# Fitting a minibinder to a spider leucine-rich repeat protein

A protein surface that mixes exposed backbone, greasy side chains and acidic groups poses a chemical problem: a binder must cover the nonpolar parts without stranding polar groups away from water. Here that surface belongs to the immunoglobulin superfamily containing leucine-rich repeat protein-like isoform X2 of Argiope bruennichi.

Target sequence: MFPTPANIQILDFSWNKISVLPDDIFNNMPTLTDVFLEGNRLKTFPARTWEKLIDNNLSQVTLADNPIVCDCGIKWYTKKRRSVRVTGKCAEPQNLRNYNLIQLTPGDFNYCPK

Starting 64-residue minibinder: HILERIQLSDNARVEITKREAPGRFTAVVVMIIDGVEHRDLAILRRFDDGSLILNVKRPLPPLN

All structures and effects on binding described here come from a prediction model, not from experiments. Each design makes one binder edit to the parent, the best design so far, and an edit is carried forward only where stated.

## 1. Ser9Leu

Binder Ser9, in the first strand, hydrogen-bonds to the backbone and side chain of target Asp24 and rests against target Ile25. With leucine here, the design is predicted to bind far more weakly. The model finds no reliable pose, so new contacts cannot be read. Either added bulk or lost hydrogen bonds could be responsible.

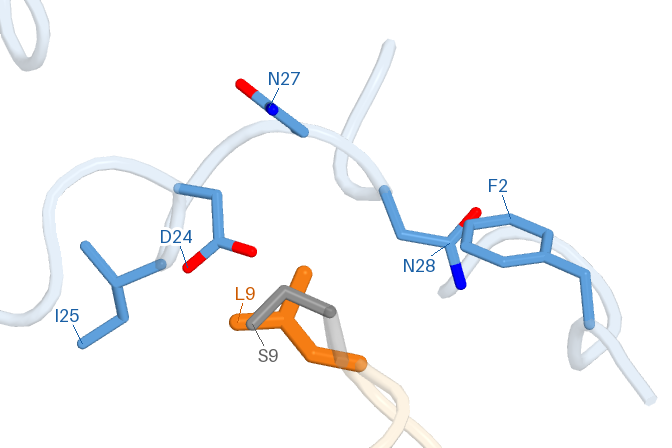
Ser9Leu, with the old side chain in gray, the new one in orange, and target residues including Asp24 and Ile25 in blue. These views use one predicted model apiece and draw its polar contacts as dashes; the text goes by what most predictions agree on, which may be fewer bonds.

## 2. Pro59Ile

Pro59, in the binder's fifth strand, only grazes target Asn16. Swapping it for isoleucine is predicted to be neutral. The new side chain brushes target Trp15 instead, suggesting a peripheral position where neither residue buries much surface.

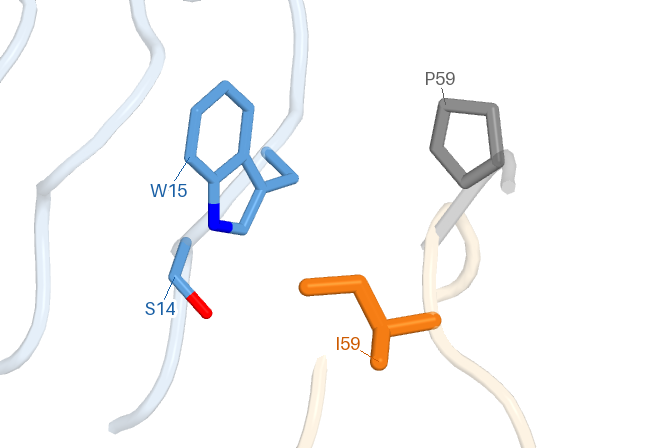
Pro59Ile near target Ser14 and Trp15, with the old binder laid onto the new pose.

## 3. Ser9Gly

Glycine removes the serine side chain that bonds to target Asp24 and touches Ile25. Predicted affinity hardly moves. Gly9 only skims target Phe2, Asp24 and Ile25, while binder Asp10 and Val29 pick up target Phe2 and Phe13, respectively. The hydroxyl appears dispensable, which points to size as leucine's problem.

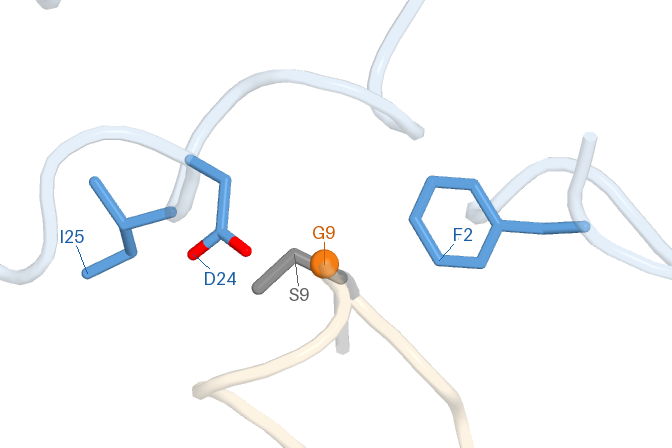
Ser9Gly beside target Phe2, Asp24 and Ile25.

## 4. Val36Glu

This edit puts a charge on the binder's fourth strand, where Val36 has no lasting contact with the target. The model sees no real change in binding. Glutamate also stays clear of the target, probably explaining the tolerance, although binder Arg58 now meets target Asn16.

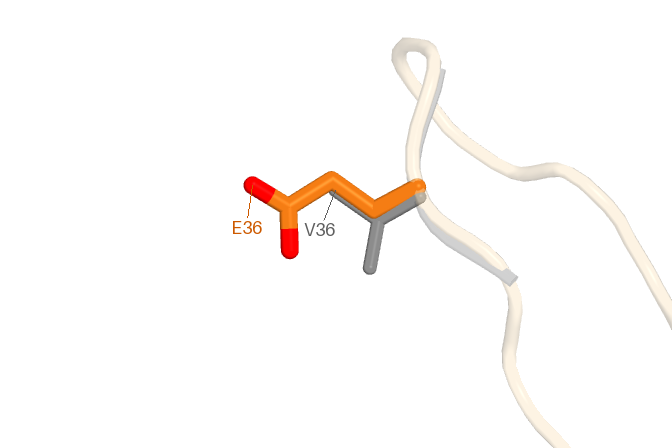
Val36Glu, with no target residue close enough to draw.

## 5. Leu52Asp

Leu52, in the binder's fifth strand, pairs its backbone with those of target Asn7 and Gln9 and lies against Asn7 and Ile8. Aspartate is expected to enhance affinity, and this design becomes the parent.

The backbone bonds and Ile8 contact survive, packing against Asn7 goes, and binder Leu54 now reaches target Ile8. A polar side chain may suit this amide-rich neighborhood better, but the contacts do not establish the cause.

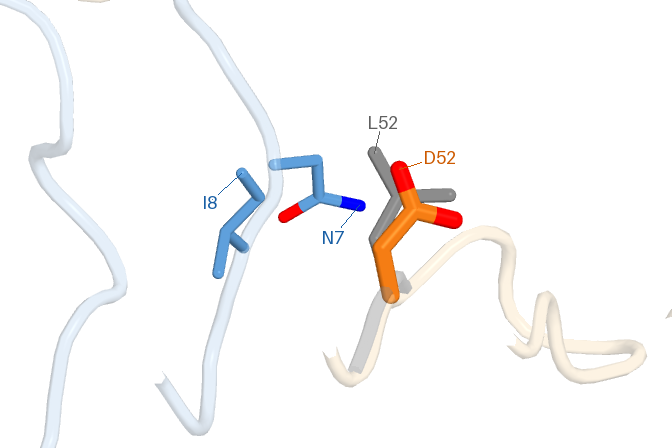
Leu52Asp beside target Asn7 and Ile8.

## 6. Ser9Tyr

An aromatic ring replaces the small serine that nestles against target Asp24 and Ile25. The result is a large predicted loss. Tyr9 leans on target Asp24 and Asn27 without serine's hydrogen bonds. Since glycine is tolerated and leucine is not, crowding is the likeliest explanation.

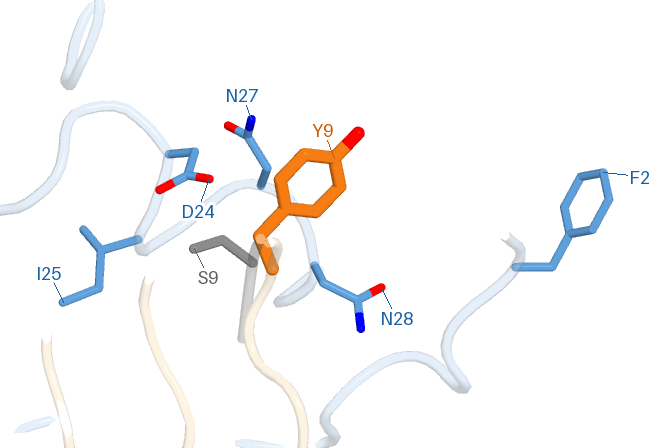
Ser9Tyr among target residues including Asp24, Ile25 and Asn27.

## 7. Ile32Thr

Ile32, in the binder's third strand, makes only glancing contact with target Pro22. Threonine is expected to leave affinity about where it was. It meets Pro22 just as lightly and retains the beta-branched shape that suits strands, so little seems to be at stake.

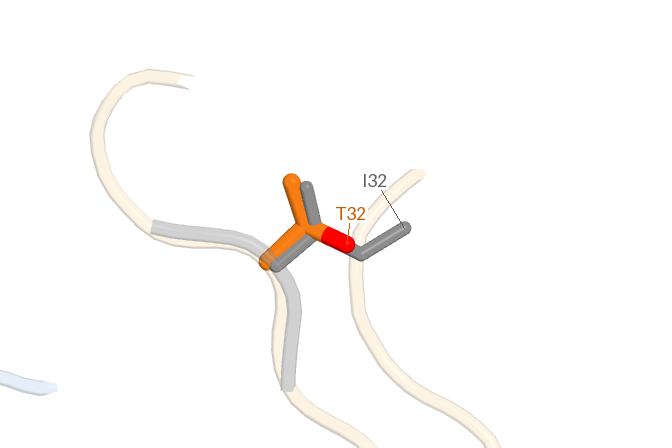
Ile32Thr, with no target residue near enough to show.

## 8. Asp40Phe

Asp40, in the binder's fourth strand, has no consistent partner on the target. The phenylalanine design is predicted to bind more tightly and becomes the parent, with Asp52 retained.

Phe40 settles against target Ile18, while binder Val29 gains target Phe13 and binder Met31 gains target Leu21. The ring plausibly extends the hydrophobic interface over surface that a short, charged aspartate cannot cover.

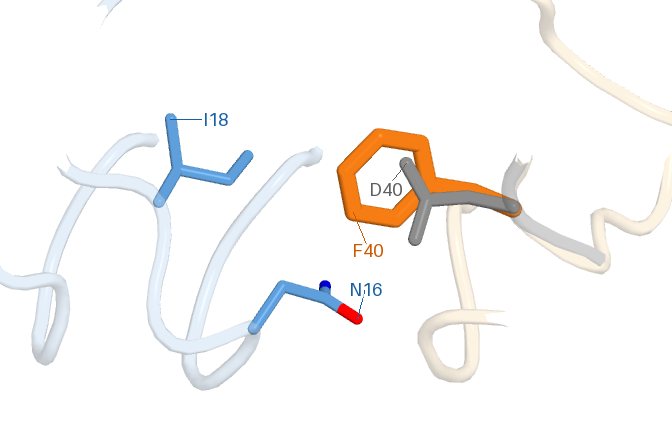
Asp40Phe beside target Asn16 and Ile18.

## 9. Met31Ile

From the binder's third strand, Met31 spans target Phe13, Leu21, Pro22 and Ile25. By the model, the isoleucine design is about as likely to bind. Ile31 keeps only Pro22, and binder Val29 loses target Phe13. However, binder Ile33 picks up target Leu21, and binder Phe40 reaches target Phe13 and Asn16, so neighbors appear to compensate.

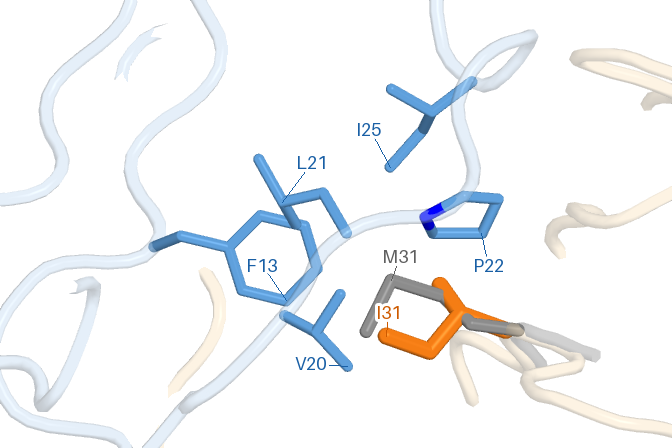
Met31Ile facing target Phe13, Val20, Leu21, Pro22 and Ile25.

## 10. Gln7Lys

Gln7, in the binder's first strand, touches target Phe2 and bonds through its backbone to target Asn28. Lysine brings neither a predicted gain nor a loss. The Phe2 contact disappears while the backbone bond remains, suggesting that glutamine's side chain contributes little.

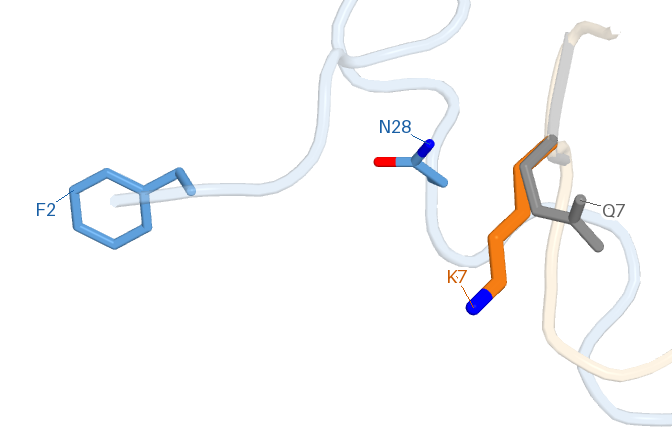
Gln7Lys near target Phe2 and Asn28.

## 11. Leu8Asn

Next along that strand, Leu8 pairs backbones with target Asn28 and presses against target Met29. Asparagine is predicted to be deleterious. Both contacts persist, so their presence alone does not explain the result. A polar amide is probably a poorer partner for methionine than leucine is, and costs more to remove from water.

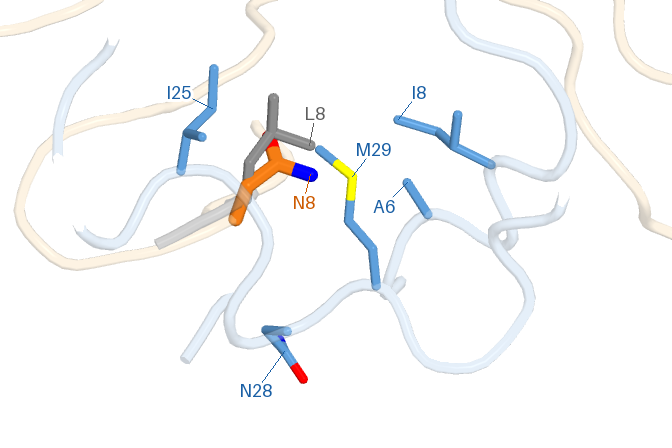
Leu8Asn among target residues including Ile25, Asn28 and Met29.

## 12. Asn11Phe

Asn11, in a binder loop, lies against target Pro22 and Asp24 and bonds to Asp24 through both backbone and side chain. Predicted binding is much the same with phenylalanine. Only the side-chain bond is lost, and binder Val56 adds contact with target Asp12. That bond may be worth little where water competes for it.

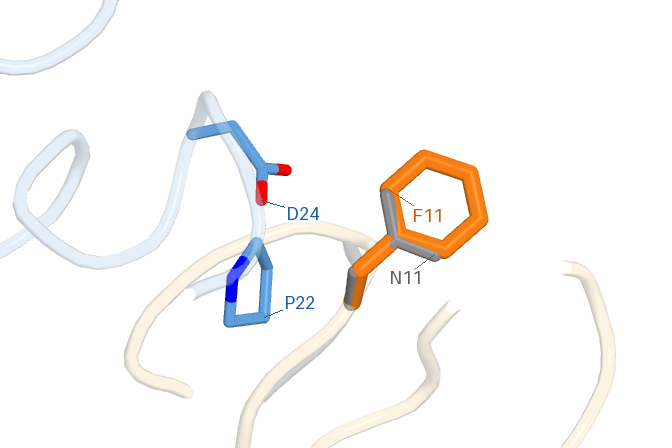
Asn11Phe beside target Pro22 and Asp24.

## 13. Asp10Glu

In the same loop, Asp10 makes a backbone hydrogen bond to target Asp24, with their negative charges close together. Lengthening it to glutamate is predicted to be neutral. The bond and the neighboring charges remain, while binder Ala12 loses target Ile25. Because the charge is conserved, any repulsion probably persists.

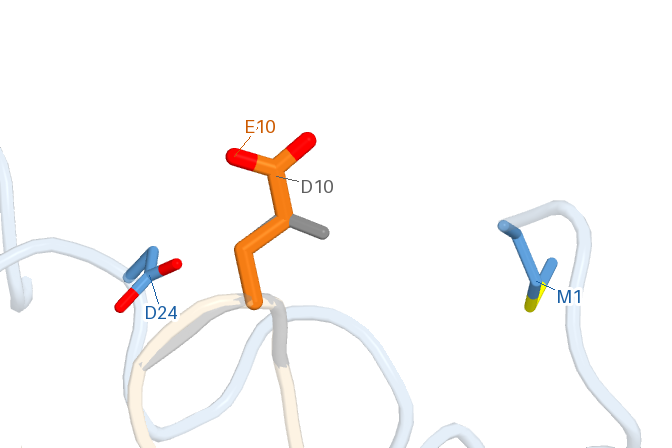
Asp10Glu near target Met1 and Asp24.

## 14. Asn55Lys

Asn55, in the binder's fifth strand, hydrogen-bonds to target Asp12. Lysine leaves expected affinity essentially unchanged. It lies along Asp12 and forms a salt bridge, while binder Val29 loses target Phe13. The charge pair may only repay the cost of dehydrating and ordering a flexible side chain.

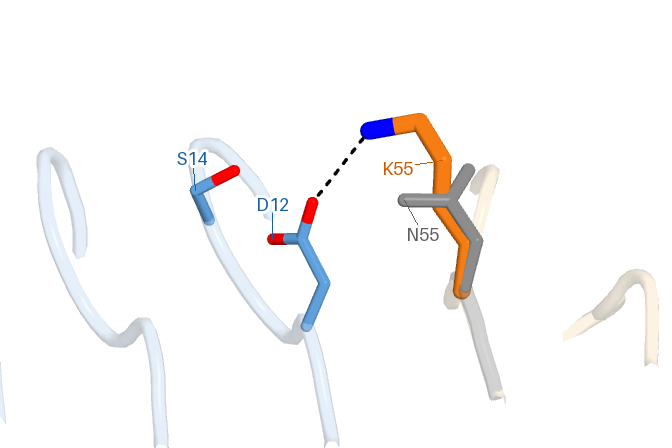
Asn55Lys beside target Asp12 and Ser14.

## 15. Asp52Glu

Binder Asp52 pairs backbones with target Asn7 and Gln9 and touches Ile8. The glutamate design is predicted to bind about as well. It keeps these contacts and adds packing against target Asn7, while binder Ser51 meets target Gln9 and binder Phe40 meets target Asn16. Polarity or charge seems to matter more here than length.

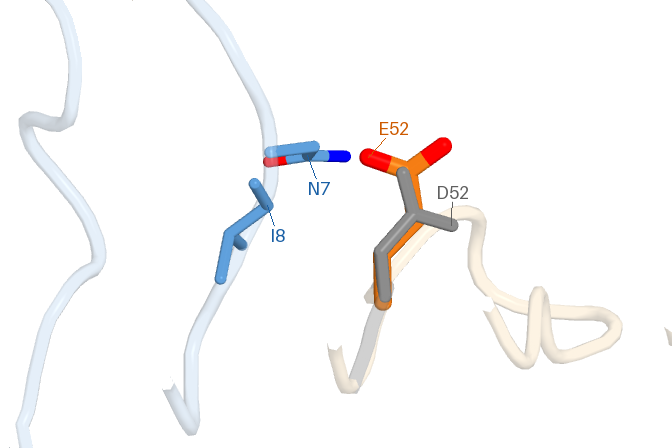
Asp52Glu beside target Asn7 and Ile8.

## 16. Ile6Val

Ile6, in the binder's first strand, sits against target Ala6. Trimming it to valine makes no appreciable difference to modelled binding. Valine still reaches that alanine, so the extra carbon appears unnecessary.

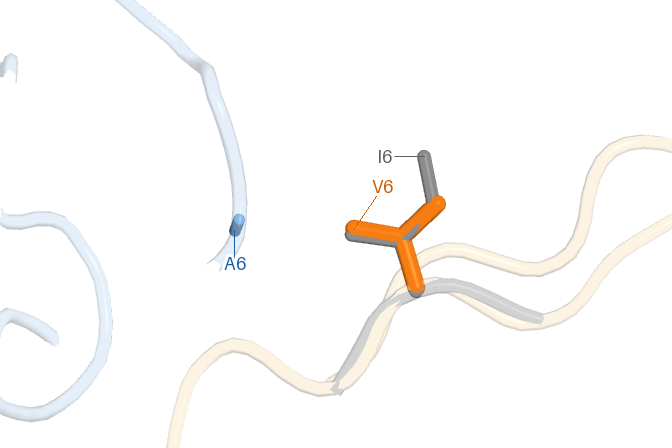
Ile6Val next to target Ala6.

## What this target wants from a binder

The best design is design 8, which carries Leu52Asp and Asp40Phe. It has a confidently modelled interface and is predicted to bind far more tightly than the start.

Final sequence: HILERIQLSDNARVEITKREAPGRFTAVVVMIIDGVEHRFLAILRRFDDGSDILNVKRPLPPLN

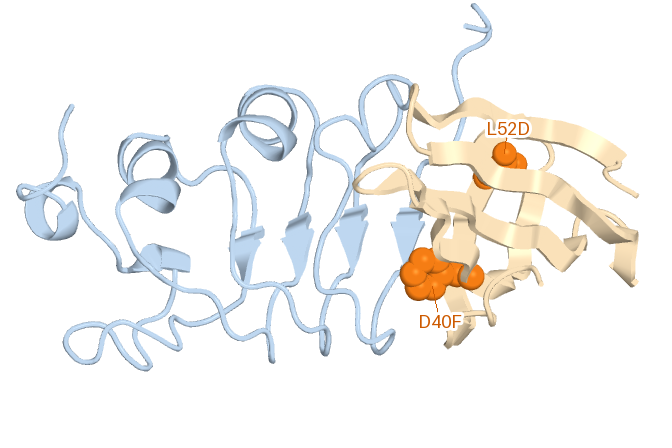
The final complex, with the target pale blue, the binder pale orange, and the Leu52Asp and Asp40Phe side chains as orange spheres.

The predictions favor a binder held by backbone hydrogen bonds in two regions. Binder residues 52, 54 and 56 pair with the target between Asn7 and Asp12, and binder residues 7 to 11 engage target Asp24 and Asn28. Within these regions, the model prefers an acidic side chain over leucine at binder position 52, hydrophobic leucine at 8, and a small residue, serine or glycine, at 9.

The predictions also favor nonpolar cover for target Phe13, Ile18, Val20, Leu21, Pro22 and Ile25, supplied by binder Val29, Ile33, Phe40 and either methionine or isoleucine at 31. A salt bridge from binder position 55 offers no predicted advantage over a hydrogen bond. The edits to avoid, by the model, are a polar amide at binder position 8 and, above all, a bulky side chain at 9.